# Editing a nanobody against an archaeal HTH domain-containing protein

Target, an HTH domain-containing protein from Archaea: MIDFACKRFDLNEVIKCGLNLTKSDYKILQYLVFESKDVISSEEISKKLKIDVSTAQRSLKKLRDQGLVHRSQINLSPGGYVYVYSAKNRNELKKMILEIVNNWSKKVEDELNSWSKK

Starting nanobody (both chains numbered sequentially): QVQLVESGGGLVQAGGSLRLSCAASGRTLSRSVMGWFRQAPGKEREFVAVVLWSGIYTDYAHSVKGRFTISRDNAKNTVYLQMNSLKPEDTAVYYCAVYLIDDSGPPNEYWGQGTQVTVSS

This is the structural model for those sequences.
Amino acid sequence: MIDFACKRFDLNEVIKCGLNLTKSDYKILQYLVFESKDVISSEEISKKLKIDVSTAQRSLKKLRDQGLVHRSQINLSPGGYVYVYSAKNRNELKKMILEIVNNWSKKVEDELNSWSKK
Amino acid sequence: QVQLVESGGGLVQAGGSLRLSCAASGRTLSRSVMGWFRQAPGKEREFVAVVLWSGIYTDYAHSVKGRFTISRDNAKNTVYLQMNSLKPEDTAVYYCAVYLIDDSGPPNEYWGQGTQVTVSS
């Protein structure tokens, strides 16, 4: 089963929907989790993935707010800094996705169990 | 655990050029940010240039933009600073720095001993 309701299973679509990600959000997440082994700036992400810098910055903020991406600040004393980004652990991503699917399963189960109450 | 060795400093006339090198050893420098700082006599250490691992992102202090170029060679674990159109104001001890990113805390910083650059009128 690729999706619910007679659609083909596609893990990429499950992840995007489950984490409420746009195409750009997911492209950046995939790159950071699976392709990049290094810390990277929003400008480098923009160039590598051919995504507008402002879009990359918005996606990175969203991914950080969801706990999927870590931002490090390097102080360039005096007065300057640079932000670099890295993905959090693959096991944490896996756990988040499975929790979403399990919560859906539990909601279905709870509804079905209400059919038996008297 | 990271040793940094700067080279390429010296005495040069105004308008001249120098190329500084900083070789890093001791451990793998993936996830690293490398940079150059300088300190003139009686002044605080100031930022000069920074380059991220890929070499794509660089940034410069305003006073050196257009004259200095930072680059890195990851196969040699080395960062370079090409300094052109040197001015007497560029006279300082130049320090190499490496920042290793730690997921659980602030970056670990490593500094070289510095190399003297003197620009005469």

The structures and effects described here are a model's predictions, plausible but never checked by measurement.

## 1. Tyr57Met, Tyr99His and Ile101Leu

Together, these edits left the binder's predicted hold on the target looser than that of the starting design. They removed an aromatic ring from CDR2, shrank another in CDR3 and moved the branch point of an aliphatic CDR3 side chain. Neither design settled into a reliable pose, so contacts could not explain the difference. The starting sequence remained the working design.

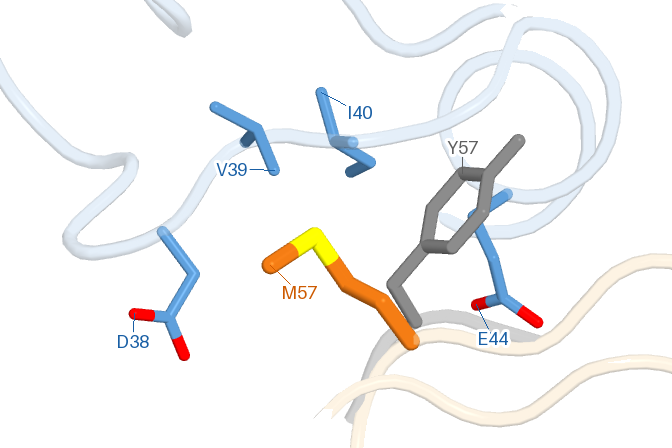
Tyr57Met near target Asp38, Val39, Ile40 and Glu44, with the old binder overlaid on the new pose, the old side chain gray, the new one orange and target residues blue. Here and below, any dashes link polar atoms that lie close in one sampled model; a bond that most other predictions lack is treated as absent in the text.

## 2. Arg31Ser, Leu52Ile and Tyr57Gln

This variant was predicted to be a worse binder than the working design. CDR1 lost a positive charge, while CDR2 gained a β-branched residue and traded a ring for an amide. The placement on the target was again uncertain, and no single edit could be blamed. None was kept.

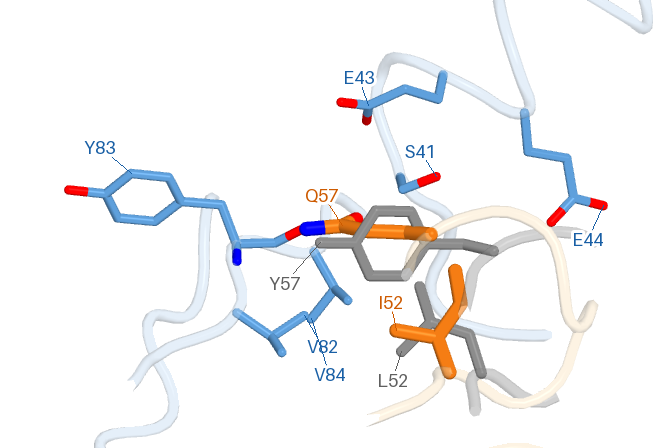
Tyr57Gln and Leu52Ile near target Ser41, Glu43, Glu44, Val82 and Val84.

## 3. Ser54Thr and Tyr57Asn

After these two CDR2 edits, predicted binding was reduced, and both were dropped. There was still no dependable pose. Every variant so far had replaced binder Tyr57, which hinted that its ring was useful, although other edits had always accompanied the change.

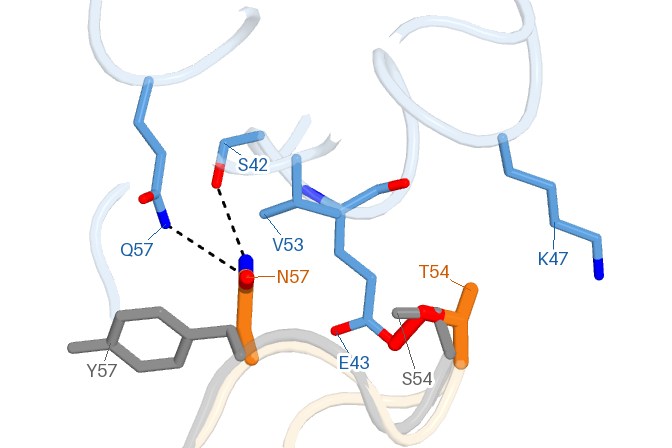
Tyr57Asn and Ser54Thr near target Ser42, Glu43 and Lys47, with the old binder overlaid on the new pose.

## 4. Ser54Thr and Ile101Val

The modeled complex suggested that this pair left binding about unchanged. Both edits were conservative, adding a methyl group in CDR2 and removing one in CDR3. No trustworthy pose emerged, and the working design stayed as it was.

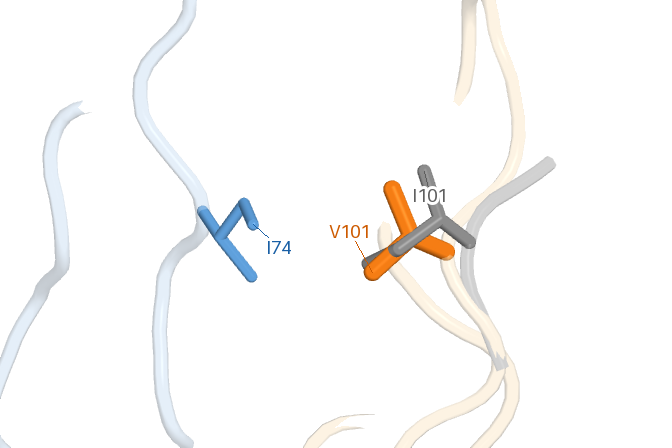
Ile101Val near target Ile74, with the old binder overlaid on the new pose.

## 5. Ile56Leu, Ile101Val and Pro107Val

The predicted affinity of this variant came out ahead of the working design, and all three edits were carried forward. For the first time, the binder had a credible pose. In CDR2, Leu56 lay against Glu44 and Lys48 of a target helix. In CDR3, Val101 packed against target Val39, and Val107 against Ile74 on a target strand.

The valines thus met hydrophobic partners, and replacing proline may also have let CDR3 adopt a more suitable shape. The credit belonged to the set, since no edit was tested alone.

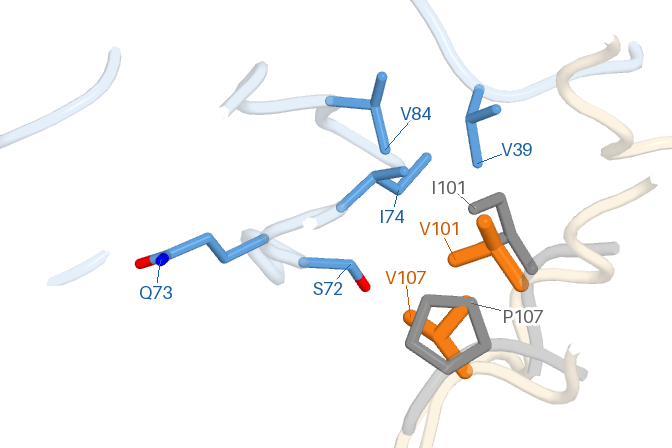
Ile101Val and Pro107Val near target Val39, Ser72, Ile74 and Val84.

## 6. Trp53His

Trp53His tightened the binder's predicted hold and entered the working design. The CDR2 tryptophan had packed against Asp38, in a target loop, and hydrogen-bonded to it. Histidine did both as well, so the contacts alone did not explain the gain. A smaller, more polar ring may have sat more comfortably beside the carboxylate.

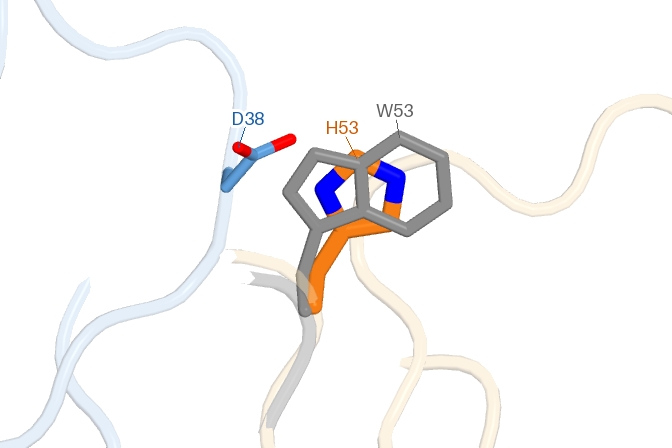
Trp53His beside target Asp38.

## 7. Tyr99Trp

The Tyr99Trp variant was predicted to be about as good a binder as the working design, and it was not kept. In CDR3, Tyr99 had packed against target Ile74 and hydrogen-bonded to the backbone of target Asn75. Tryptophan preserved the packing but lost the bond, and binder Arg31 lost its contact with target Val39. The larger hydrophobic ring may have offset those losses.

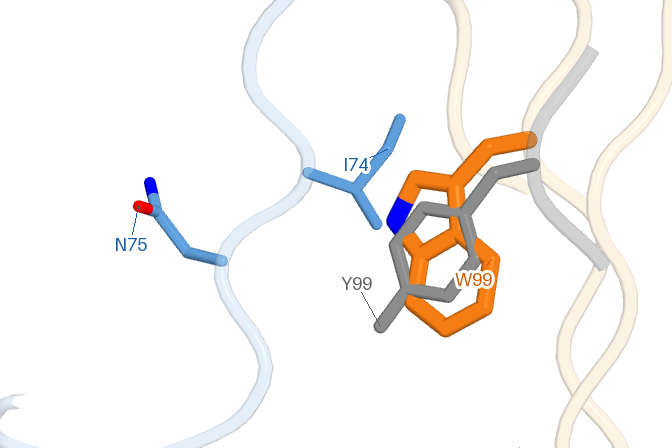
Tyr99Trp beside target Ile74 and Asn75.

## 8. Leu56Glu and Tyr99Thr

Predicted binding fell sharply after these edits, and both were discarded. The pose became unreliable. Binder Leu56 had rested on target Glu44, so a glutamate there risked repulsion between like charges. Threonine at binder position 99 was probably too short to reproduce tyrosine's contacts with target Ile74 and Asn75. Either edit, or both, could have been responsible.

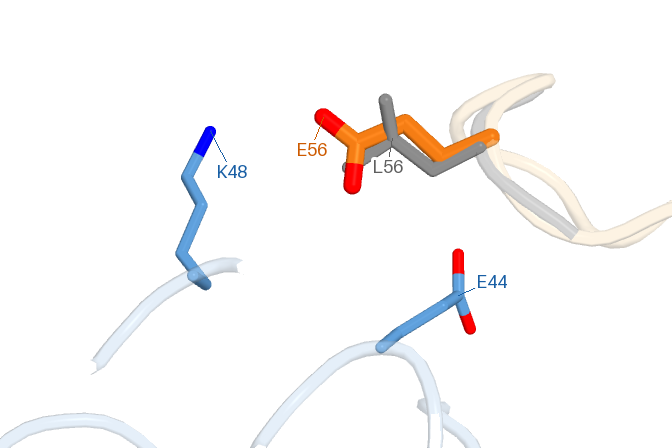
Leu56Glu near target Glu44 and Lys48, with the variant overlaid on the earlier design's pose.

## 9. Val33Trp and Leu56Met

The model suggested that this pair greatly loosened binding, and neither edit was retained. No convincing pose remained. Val33, in CDR1, had packed against target Ile74, where a bulky indole may not have fitted. Methionine was a milder substitute for the leucine beside target Glu44, but the two effects could not be separated.

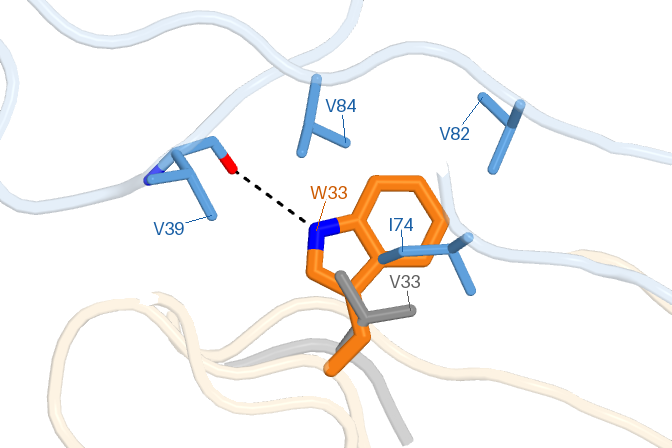
Val33Trp near target Val39, Ile74, Val82 and Val84.

## 10. Gly105Asp

Gly105Asp came out behind in predicted affinity, so glycine stayed. The backbone of this CDR3 glycine had hydrogen-bonded to Ser72 on a target strand, whereas aspartate made no lasting contact. Glycine can take backbone angles that other residues find costly, and the loop may have needed them.

Elsewhere, binder Phe37 lost its packing on target Leu76. Binder Phe47 gained a backbone hydrogen bond with target Ser77, and binder Val101 reached target Val84, but these gains evidently did not compensate.

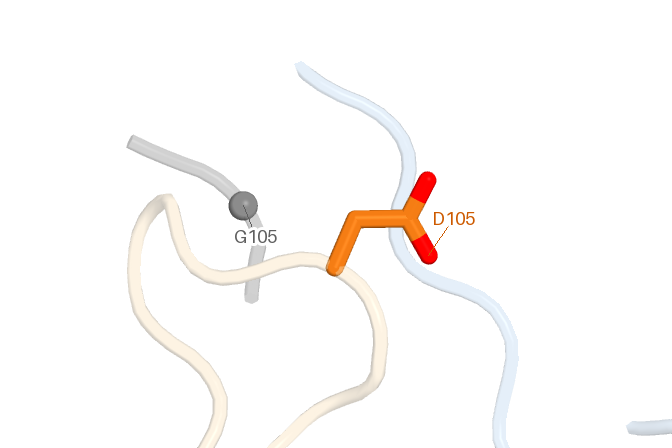
Gly105Asp, with the old binder overlaid on the new pose and no target residue close enough to be drawn.

## 11. Arg31Thr and Val107Trp

These edits left the predicted hold far looser and were not adopted. The model could no longer place the binder with confidence. Arg31, in CDR1, had packed against target Val39 and hydrogen-bonded to target Ser86, a reach that threonine probably could not match. Tryptophan at binder position 107 may have crowded target Ile74, which valine had contacted. Neither explanation was tested separately.

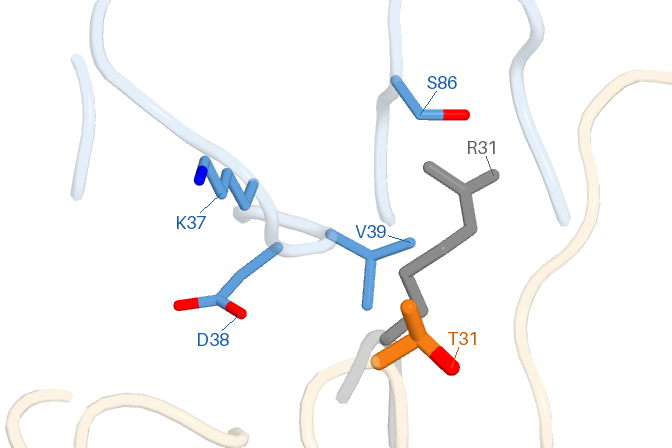
Arg31Thr near target Lys37, Asp38, Val39 and Ser86, with the variant overlaid on the earlier design's pose.

## 12. Leu52Ala

The Leu52Ala variant was predicted to bind worse than the working design, and leucine was retained. This CDR2 side chain had touched target Ser41, Glu44 and Val84, spanning a helix and neighboring strands. Alanine only grazed Glu44, probably leaving that space underfilled. Binder Leu56 picked up a contact with target Lys48, but the bond from binder Gly105 to target Ser72 disappeared.

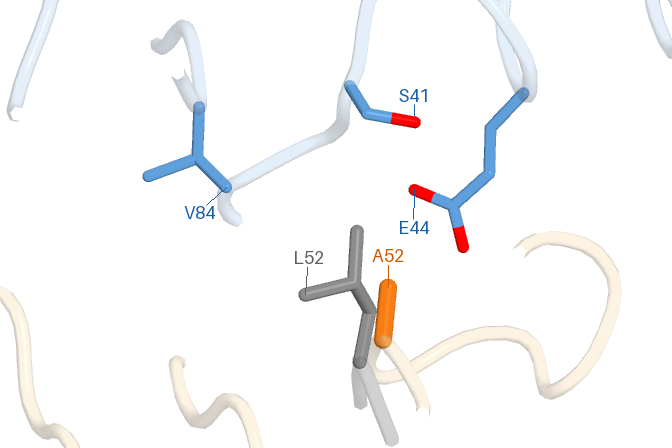
Leu52Ala beside target Ser41, Glu44 and Val84.

## 13. His53Pro and Glu109Arg

Predicted binding improved after this pair, and both edits joined the working design. Pro53 gave up histidine's hydrogen bond to target Asp38 but packed against both Asp38 and Val39, and it may have stiffened CDR2. In CDR3, Glu109 had made no steady contact, while Arg109 just brushed target Asn75.

Binder Arg31 also lost its contacts with target Val39 and Ser86. Although neither edit could be credited alone, the hydrogen bonds from binder positions 31 and 53 appeared dispensable in this setting.

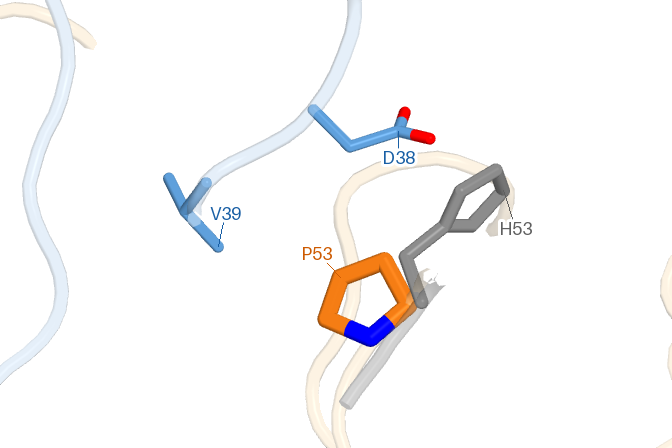
His53Pro beside target Asp38 and Val39.

## 14. Tyr99Trp and Pro106Arg

The modeled complex suggested that these CDR3 edits tightened binding, and both were kept. Trp99 again lacked tyrosine's bond to the target Asn75 backbone, but this time it packed against target Leu76 as well as Ile74. Neither proline nor arginine at binder position 106 made a persistent contact.

Tyr99Trp alone had been neutral in variant 7. The difference could have come from Arg106, perhaps through loop shape or charge, or from the edits adopted in between.

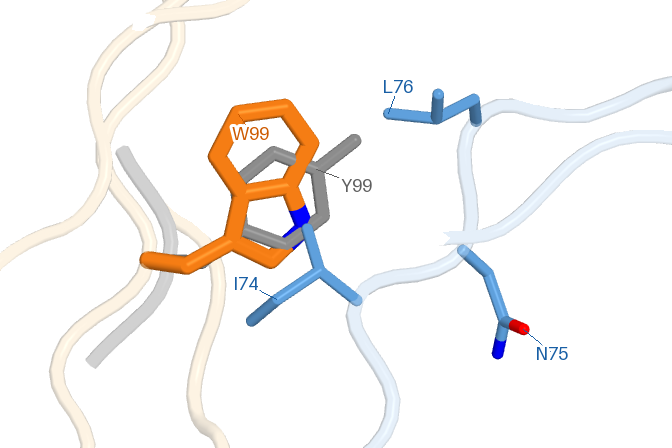
Tyr99Trp beside target Ile74, Asn75 and Leu76.

## 15. Leu52Asn

The predicted affinity of Leu52Asn came out far behind that of the working design, and the edit was dropped. Leucine had packed against target Ser41, Glu44 and Val84, but with asparagine there was no reliable pose. Asparagine approaches leucine in size, yet burying its amide is costly without hydrogen-bond partners. Together with Leu52Ala, this suggested that the site needed both bulk and hydrophobicity.

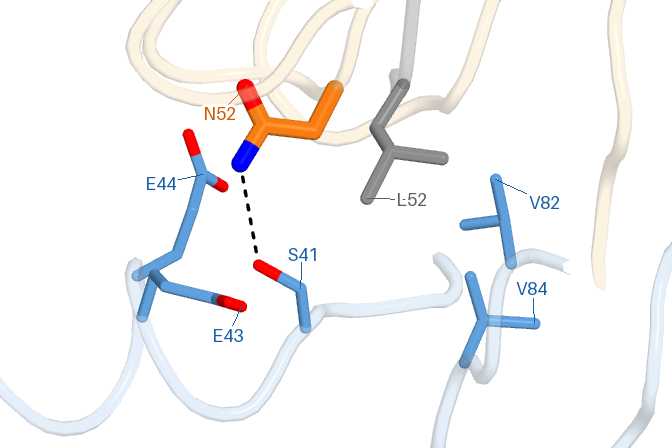
Leu52Asn near target Ser41, Glu43, Glu44, Val82 and Val84.

## 16. Tyr57Arg

Tyr57Arg left the predicted hold much looser and was not kept. The CDR2 tyrosine had packed against target Glu43, Glu44 and Val82. Arginine might have seemed a good partner for those glutamates, but the binder shifted, and it made only glancing contact with target Leu76, Tyr81 and Val82.

In the shifted pose, binder Arg27 formed a salt bridge with target Asp38, Arg31 packed on that same residue, and binder Asp59 met target Leu76. Meanwhile, binder Phe37, Leu52 and Pro53 lost their packing on target Leu76, Val84 and Asp38, respectively. The flat ring apparently mattered more than complementary charge, consistent with the earlier variants carrying methionine, glutamine or asparagine here.

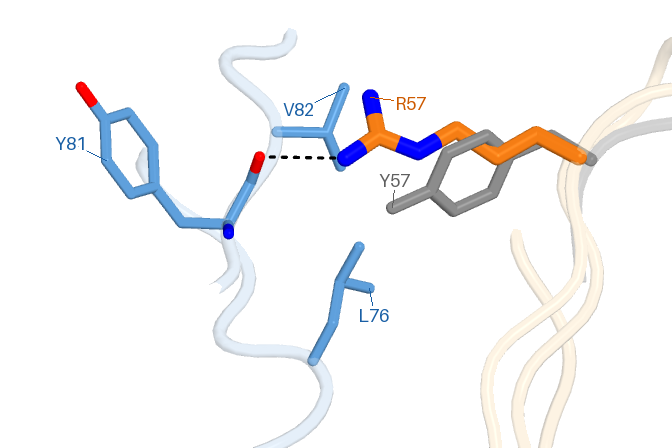
Tyr57Arg near target Leu76, Tyr81 and Val82, with the old binder overlaid on the new pose.

## What the predictions favored for this target

The best design was variant 14, which carried Trp53Pro, Ile56Leu, Tyr99Trp, Ile101Val, Pro106Arg, Pro107Val and Glu109Arg relative to the start. It was predicted to bind far better than the starting nanobody, with a moderately confident interface.

Its sequence: QVQLVESGGGLVQAGGSLRLSCAASGRTLSRSVMGWFRQAPGKEREFVAVVLPSGLYTDYAHSVKGRFTISRDNAKNTVYLQMNSLKPEDTAVYYCAVWLVDDSGRVNRYWGQGTQVTVSS

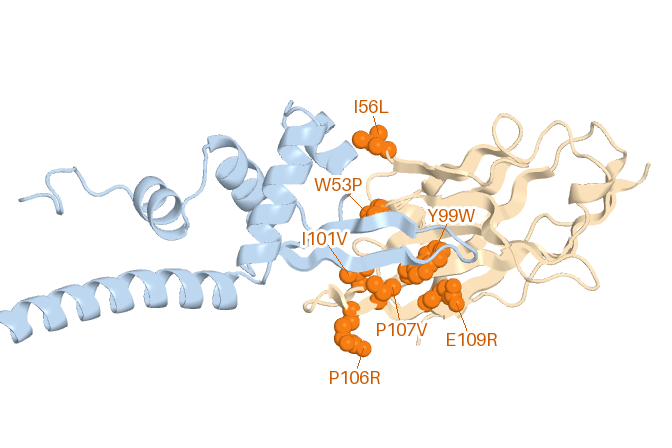
The whole final complex, with the target pale blue, the binder pale orange and side chains that differ from the start shown as orange spheres.

The predictions favored hydrophobic cover for target Ile74 and Leu76. Binder Val33, Trp99 and Val107 gathered around Ile74, while Trp99, Val50 and the framework residues Phe37 and Phe47 met Leu76. Compact side chains at binder positions 33 and 107 and an aromatic ring at 99 appeared suitable.

In CDR2, the clearest preferences were leucine at position 52, against target Ser41, Glu44 and Val84, and tyrosine at 57, against target Glu43, Glu44 and Val82. Binder Ser54 added a hydrogen bond to Glu44. The target's Asp38–Val39 loop accepted small nonpolar partners, with binder Pro53 on both residues and Val101 on Val39. In CDR3, the backbones of Asp103 and Ser104 bonded to target His70 and that of Gly105 to target Ser72, an arrangement that seemed to favor keeping the glycine.

Single edits argued against a small or polar residue at binder position 52, arginine at 57 and aspartate at 105. With less certainty, because they were tested in pairs, the predictions also discouraged tryptophan at 33 or 107, glutamate at 56 and threonine at 99.